The target is a bacterial phosphomevalonate dehydratase small subunit-like domain-containing protein.

Target sequence: MRQGILKGRGLNGGIATGEALVVKPINFFGAYMQGILSGKLSHIEDSKHDLYGKSLEGKILVFPFSIGSLAGGVSLLEAIIQGVGPKAIINTKTDGVLLAGPVFARVFYGIEVPVVDSLDGDPMKIIRNGDRLTVDGGRGTVRVHQRE

Starting minibinder: SIKEAIEIEEKLNVFLAKALSRQISIFDKVEEGVEKGEITNITDEEFEILKKNSADAKVELKKVNRRLAELRALK

Folding the sequences together gives this model.
Amino acid sequence: MRQGILKGRGLNGGIATGEALVVKPINFFGAYMQGILSGKLSHIEDSKHDLYGKSLEGKILVFPFSIGSLAGGVSLLEAIIQGVGPKAIINTKTDGVLLAGPVFARVFYGIEVPVVDSLDGDPMKIIRNGDRLTVDGGRGTVRVHQRE
Amino acid sequence: SIKEAIEIEEKLNVFLAKALSRQISIFDKVEEGVEKGEITNITDEEFEILKKNSADAKVELKKVNRRLAELRALK
């Protein structure tokens, strides 16, 4: 692992800088289920998740993998297109259900949410909540900026 | 209550059906756009991921619709 930069696999292009939220596995369908019904998403509605009641807007979400239903990807897409989703995603391992959301956002809606996984250091151990990160989905890099 | 539990599960499956249907519909539009040459910023690998997701969503939607019919019959 290089000092201050993690290198891995770039899965969806774009470059984003923002504050890290490091969390346990997330179910995006469960997180936004009520907002999907009402047509307006805002915050995480899964009462059993660390992010319950919090918005992902402007954040770089760091988690090992997504869980839940096949509708997780489109649920994430809804959050992205409504402007309340994460700026970028860093995973230990990204599945195709999750990845579909950011790819649809880029290809169909012109919104880039970079996605990187398989980093050369464990992001769950190296990145802390509140760290300022720059994620480059094209290069597959994560820069961890110094705290101050 | 049992009636309340059936209604909760029915509501969940309605939400899931709606989300899966939207996923399938968006892929159909992407597929059409690629075929017409209107969408060019997608790799073959990305397209195959989306295609697999749509096929899986269709299978799941059939199960969801079958479960909805079962739940409605209990009411």

Every structure here, and every verdict on whether binding rises, falls or holds, comes from computation rather than measurement.

Does p.Phe15Trp help or hurt the starting binder? It is predicted to help, and greatly. Phe15, in the binder's first helix, rests against the target's Phe29, Met33 and Leu37. Tryptophan keeps Phe29 but otherwise lies against Ile36, Ser75 and Glu78, while binder Ile8 and Leu12 take up Leu37. A few contacts farther along the helix disappear. The gain may come from this resettling of the helix as much as from the larger ring itself. This candidate becomes the reference, the design that subsequent replacements build on and are compared with.

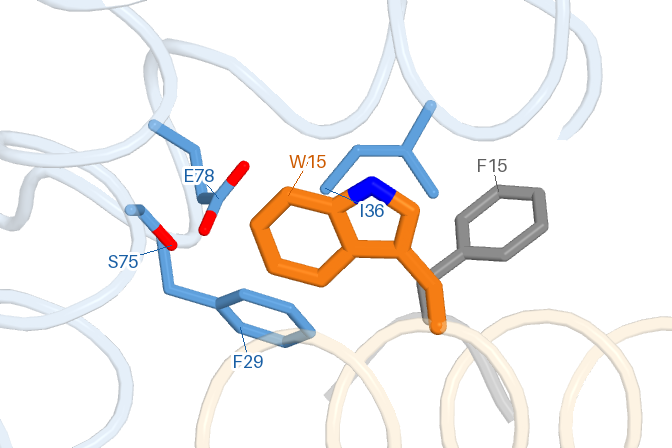
Binder p.Phe15Trp beside target Phe29, Ile36, Ser75 and Glu78, with the old binder laid onto the new pose, the old side chain gray, the new one orange and target residues blue. The close-ups each come from a single predicted structure, whose polar contacts are dashed; a bond that most other predictions lack is treated as absent in the text.

Is p.Arg22Asn a gain-of-affinity replacement? No, predicted affinity is essentially unchanged. Arg22, in the first helix, forms a salt bridge with the target's Glu78, whereas the short, neutral asparagine has no lasting partner. The bridge seems to contribute little, perhaps because water competes for both charges. The reference keeps its arginine.

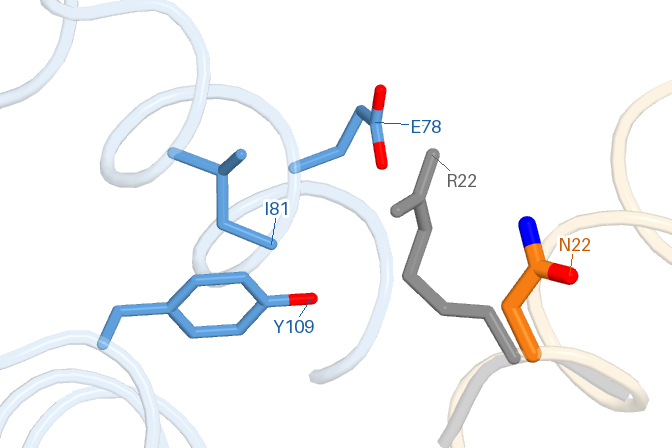
Binder p.Arg22Asn with target Glu78, Ile81 and Tyr109.

Would p.Phe27Leu + p.Leu50Glu + p.Asn53Leu damage binding? It would; modelled binding suffers badly. Leu27 still meets the target's Phe104, and in the second helix Leu53 trades the target's Ala100 for Gly96 and Val97. Glu50 inherits leucine's place against target Ala100, Val103 and Phe104. Burying a charge among those nonpolar side chains is the likeliest cost, though the three replacements cannot be separated. None is kept.

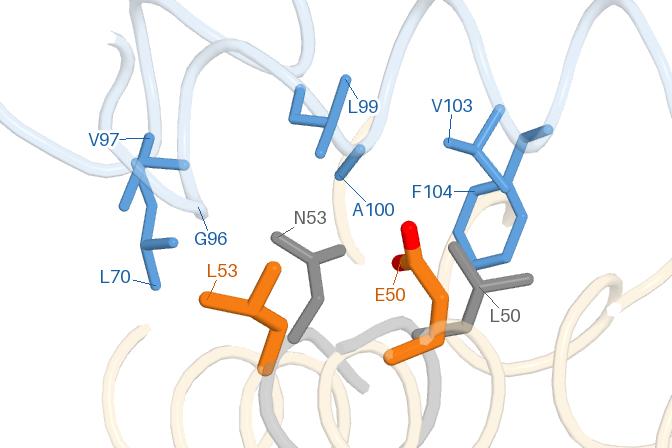
Binder p.Leu50Glu + p.Asn53Leu with target Gly96, Val97, Ala100, Val103 and Phe104.

Does the p.Ser21Ala candidate retain, exceed or fall short of the reference's binding? It is expected to retain it. Neither serine nor alanine at this first-helix position makes steady contact with the target, so the hydroxyl presumably has no interface role to lose. The reference stands.

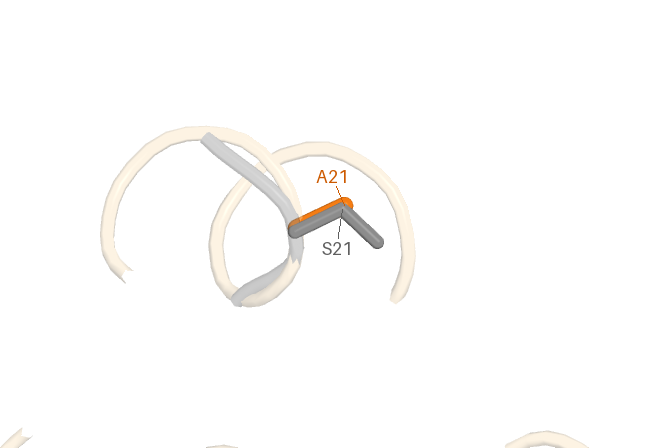
Binder p.Ser21Ala, with no target residue near enough to draw.

And p.Ala55Asp, does it help or hurt? Neither, by prediction. Position 55, in the second helix, stays clear of the target before and after, so the added charge probably just sits in water. Alanine stays.

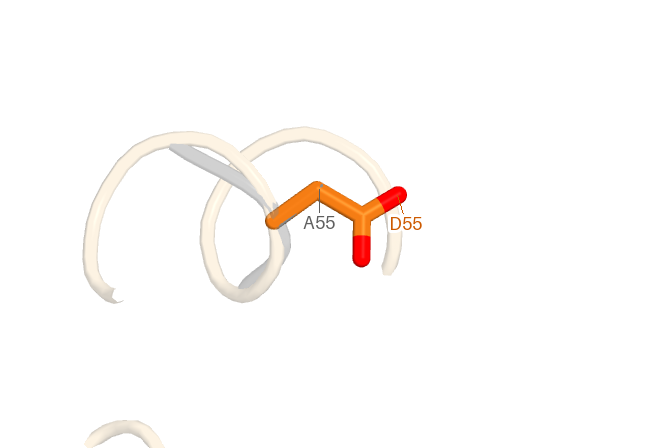
Binder p.Ala55Asp, with no target residue within drawing range.

Does p.Leu20Tyr + p.Gln23Met + p.Val30Ile bring a gain of affinity? Yes, computed affinity improves. All three lie in the first helix. Tyr20 keeps leucine's contact with the target's Leu70, adds Val74 and hydrogen-bonds to the backbone of Ala71. Met23 adds target Val74 to the Leu77 and Phe104 that glutamine touched, and Ile30 adds target Phe104 to Val107 and Phe108. Fuller coverage of this hydrophobic surface plausibly explains the gain, but no single replacement can claim it. All three enter the new reference.

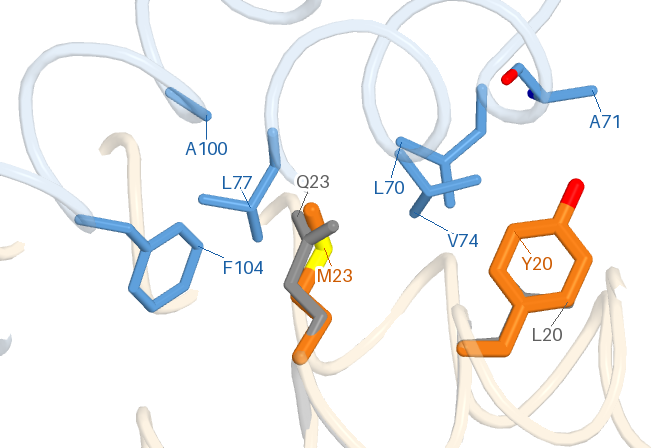
Binder p.Leu20Tyr + p.Gln23Met with target Leu70, Ala71, Val74, Leu77 and Phe104.

Is p.Lys11Glu damaging? It isn't; predicted binding is stable. Lysine and glutamate at this first-helix position both lean on the target's Leu37. That contact probably uses the carbon portion of the side chain, leaving the sign of the charge unimportant. Lysine remains.

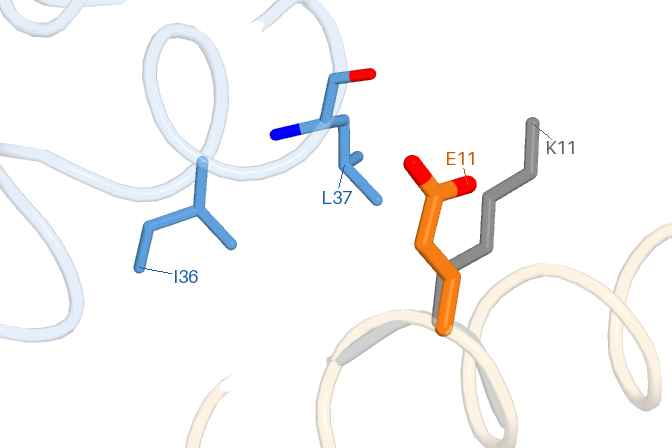
Binder p.Lys11Glu next to target Ile36 and Leu37.

Does p.Leu12Val match the reference, surpass it or fall behind? In the model, it matches it. Binder Leu12 spans the target's Phe29, Met33, Ile36 and Leu37, while the shorter valine reaches only Phe29, and binder Ile8 also lets go of Leu37. So much lost packing at so little cost suggests that this end of the first helix is forgiving. The reference is unchanged.

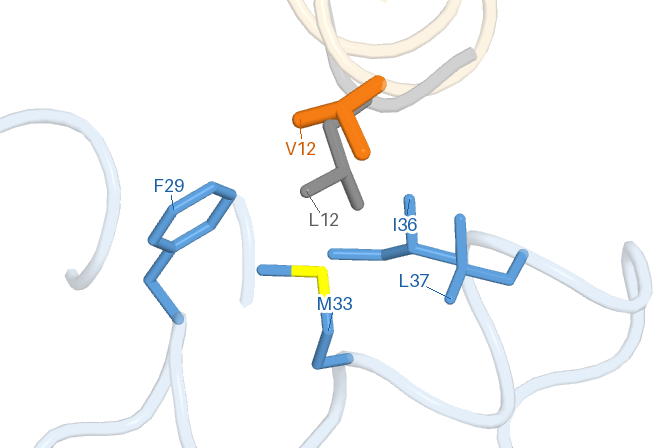
Binder p.Leu12Val with target Phe29, Met33, Ile36 and Leu37.

Will p.Lys11Tyr + p.Leu16Phe + p.Ala57Ile help or hurt? The prediction is that it hurts. Tyr11 adds a hydrogen bond to the backbone of the target's Ile36. Phe16 extends leucine's contacts with target Phe29 and Ala71 to Ile36 and Val74, and Ile57 presses on target Leu70, which alanine only grazed. Yet binder Leu12, Trp15 and Ala19 each lose a partner. The added bulk may displace neighbours that already fit, and the candidate is set aside.

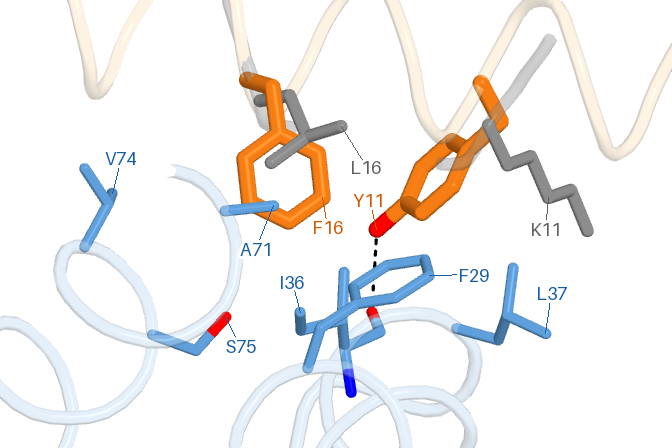
Binder p.Lys11Tyr + p.Leu16Phe with target Phe29, Ile36, Leu37, Ala71 and Val74.

Could p.Tyr20Phe + p.Leu50Phe + p.Ala57Gly raise affinity? No, it lowers predicted affinity. Phe20 keeps the target's Leu70 and Val74 but lacks the hydroxyl that bonded to Ala71. Phe50 shifts off target Ala100 toward Val107, and Gly57, like alanine, hardly reaches the target. The missing hydrogen bond, an ill-fitting ring or glycine's tendency to loosen a helix could each contribute. None carries forward.

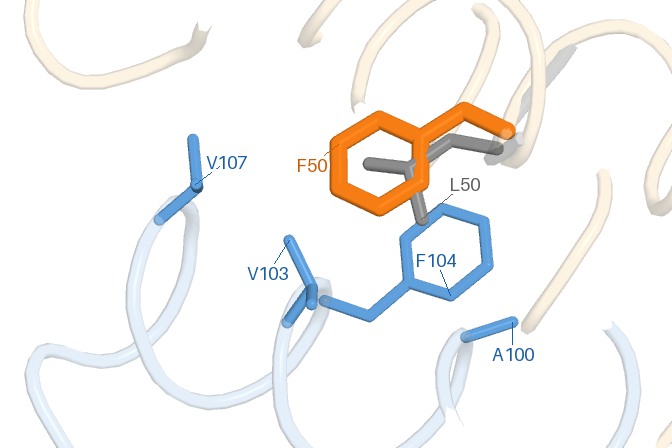
Binder p.Leu50Phe with target Ala100, Val103, Phe104 and Val107.

Does p.Ile8Val + p.Trp15Phe + p.Arg22His harm binding? It doesn't; computed binding holds. Val8 still touches the target's Leu37, and His22 replaces arginine's salt bridge with a hydrogen bond to target Glu78 while keeping one to Tyr109. Phe15 now occupies tryptophan's site on target Ile36, Ser75 and Glu78, rather than the one it had at the start. With the helix seated this way, either aromatic ring apparently serves. The reference stays as it is.

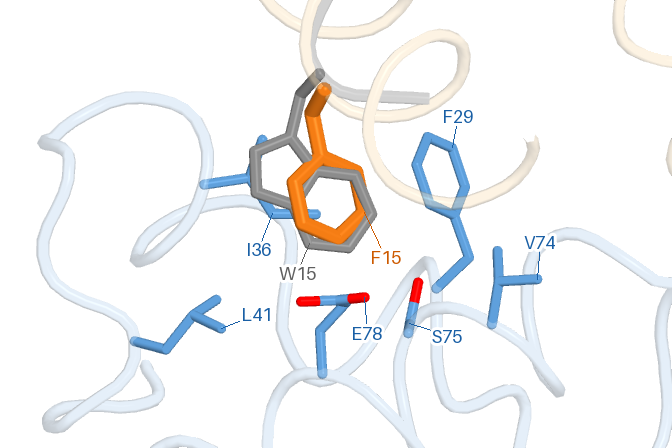
Binder p.Trp15Phe with target Ile36, Ser75 and Glu78 among the surrounding residues.

Does p.Ile26His + p.Phe27Tyr + p.Leu50Met equal, exceed or fall short of the reference? Its predicted binding falls far short. His26 keeps isoleucine's partners, the target's Phe104, Phe108 and Tyr109, and hydrogen-bonds to Tyr109, while binder Arg22 loses its own bond to that residue. Tyr27 still meets target Phe104, and Met50 gives up target Ala100. Polar groups beside this aromatic cluster may cost more in shed water than one hydrogen bond repays, although methionine could share the blame. All three are dropped.

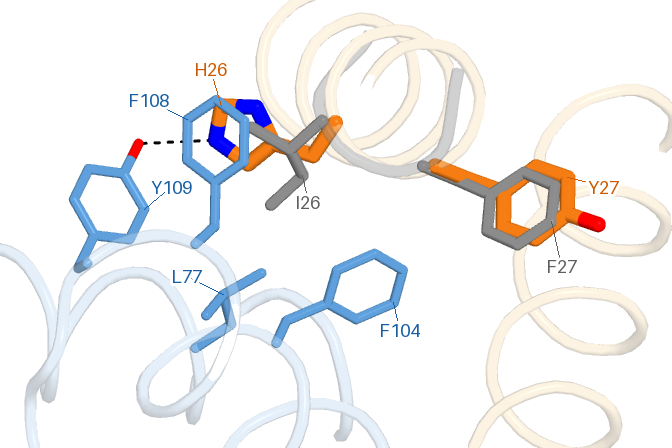
Binder p.Ile26His + p.Phe27Tyr with target Leu77, Phe104, Phe108 and Tyr109.

Is p.Leu12Ile + p.Ile42Leu + p.Glu60Asp a help or a hindrance? Neither, according to the model. Ile12 keeps the target's Phe29, Met33 and Leu37 but loses Ile36. Leu42, in the loop between the binder's helices, takes over isoleucine's contact with target Val107, and Asp60 only brushes target Leu70, as glutamate did. Each swap preserves the side chain's chemistry, which may be why so little changes. The reference stands.

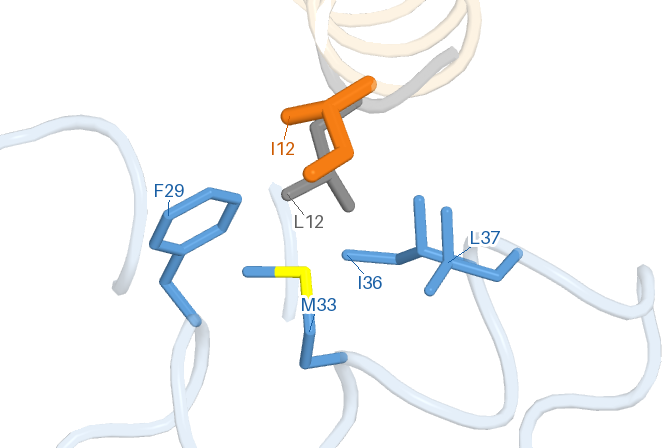
Binder p.Leu12Ile with target Phe29, Met33, Ile36 and Leu37.

Is there affinity to be gained from p.Lys11Arg + p.Glu46His + p.Leu50Val? No, expected affinity is about the same. Arg11 adds a hydrogen bond to the backbone of the target's Leu37. In the second helix, His46 exchanges glutamate's salt bridge with target Arg106 for hydrogen bonds to that residue and to the backbone of target Leu11. Val50 keeps all of leucine's partners, target Ala100, Val103 and Phe104, suggesting that a compact aliphatic side chain suffices there. Nothing is adopted.

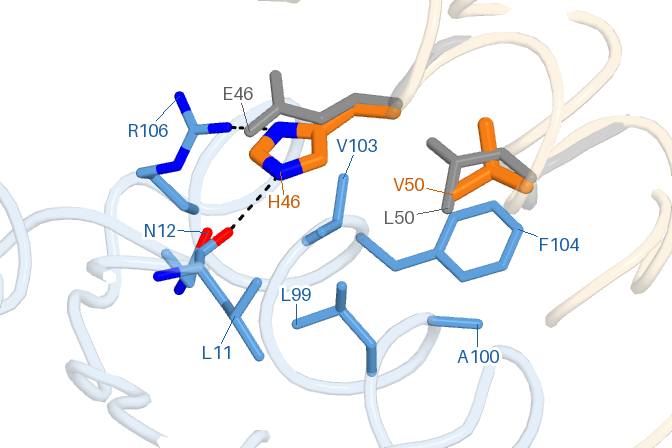
Binder p.Glu46His + p.Leu50Val with target Leu11, Ala100, Val103, Phe104 and Arg106.

Does p.Ile30Leu + p.Ile42Val + p.Ile49Ala damage binding? It does; predicted binding suffers. Leu30 loses the target's Val107, though Val42 keeps it, and Ala49 no longer reaches target Gly96 and Ala100. Nearby, binder Asn53 loses its contact with target Leu70 and its hydrogen bond to the Gly96 backbone, and binder Met23 leaves Phe104. Thinner packing along the target helix bearing Gly96 to Val107 is a reasonable explanation for the combined loss. The reference keeps its isoleucines.

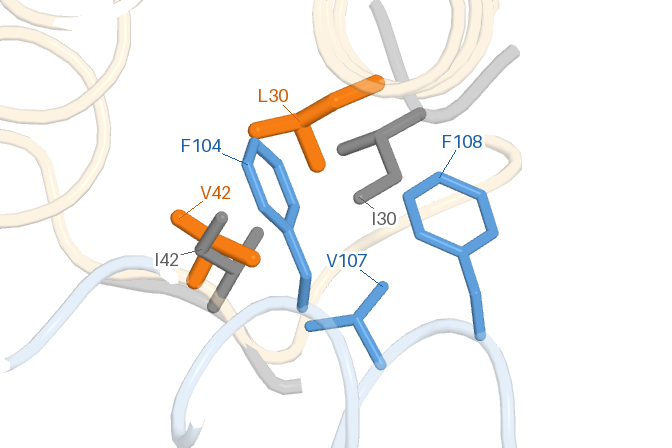
Binder p.Ile30Leu + p.Ile42Val with target Phe104, Val107 and Phe108.

Does the p.Asn53Val candidate keep pace with the reference, overtake it or trail it? It is predicted to keep pace. Asn53 touches the target's Leu70 and Ala100 and hydrogen-bonds to the backbone of Gly96, while valine retains only Ala100. That bond therefore looks dispensable, and its loss alone probably does not explain the previous result. Asparagine stays.

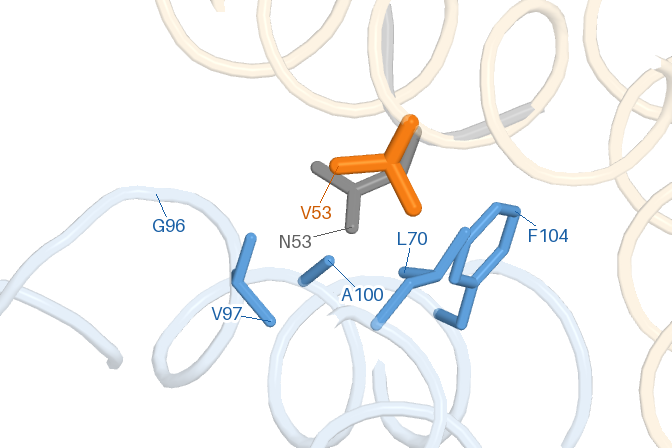
Binder p.Asn53Val with target Leu70, Gly96 and Ala100 among its neighbours.

What about p.Leu16Ile + p.Arg22Ile + p.Asn41Val, help or hurt? It hurts modelled binding severely. Ile16 keeps the target's Phe29 but loses Ala71, and binder Ile8 and Leu12 shed contacts too. Ile22 gives up all of arginine's partners, target Glu78, Ile81 and Tyr109. In the loop, Val41 preserves the backbone hydrogen bond to target Arg106. Since asparagine at 22 lost the salt bridge harmlessly in an earlier reference, suspicion falls more on isoleucine's branching near the backbone, which may unseat the first helix. That remains an inference, and the candidate is discarded.

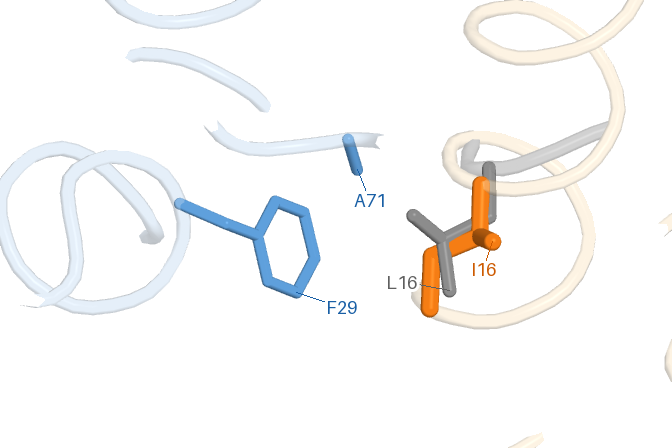
Binder p.Leu16Ile with target Phe29 and Ala71, the old binder laid onto the new pose.

Does affinity rise with p.Ala19Asp + p.Met23Phe + p.Phe27Tyr? No, computed affinity drops. Ala19 nestles against the target's Val74 and Glu78, and aspartate brings a negative charge close to that glutamate. Binder Arg22 also loses its packing against Glu78 and its bond to target Tyr109. Phe23 and Tyr27 keep their predecessors' partners, so charge repulsion is the most visible suspect, though it is not tested alone. The reference is retained.

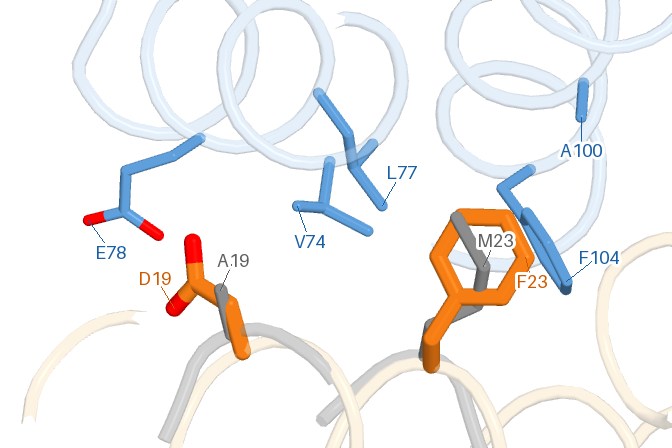
Binder p.Ala19Asp + p.Met23Phe with target Val74, Leu77, Glu78 and Phe104.

The best design overall thus carries p.Phe15Trp + p.Leu20Tyr + p.Gln23Met + p.Val30Ile. It is predicted to bind far better than the starting binder, with a confidently modelled interface.

Final sequence: SIKEAIEIEEKLNVWLAKAYSRMISIFDKIEEGVEKGEITNITDEEFEILKKNSADAKVELKKVNRRLAELRALK

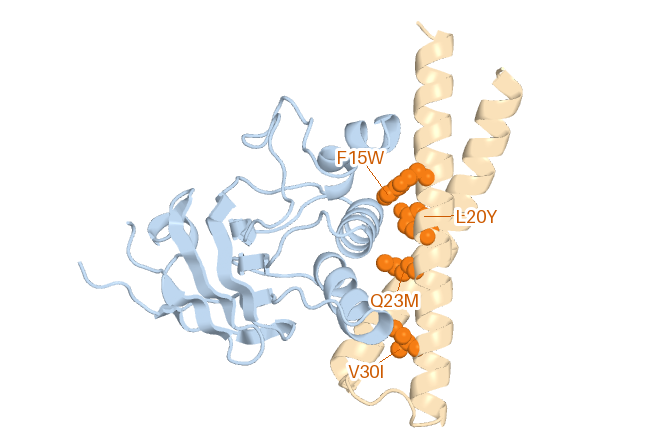
The whole final complex, with the target pale blue, the binder pale orange and the side chains that differ from the start as orange spheres.

So what does this target want from a binder? The predictions favor close, mostly hydrophobic packing. In the binder's first helix, that means an aromatic ring at 15 against target Ile36, Ser75 and Glu78, leucine at 16, a small uncharged residue at 19, and tyrosine at 20 with methionine at 23 over target Val74. Binder Ile26, Phe27 and Ile30 then gather around target Phe104, while the second helix supplies Ile49 and a compact aliphatic residue at 50, leucine or valine, over target Ala100.

Binder positions 8, 11, 12, 21, 53 and 55 appear more tolerant, and the salt bridges from 22 and 46 look replaceable. The predictions argue against acids at 19 or 50, polar groups at 26 or 27, reshaping Leu16 and trimming Ile49, although each of these warnings comes from combined replacements. Extra contacts or hydrogen bonds do not by themselves improve predicted binding; what the models seem to favor is a side chain that fills its site without disturbing its neighbours.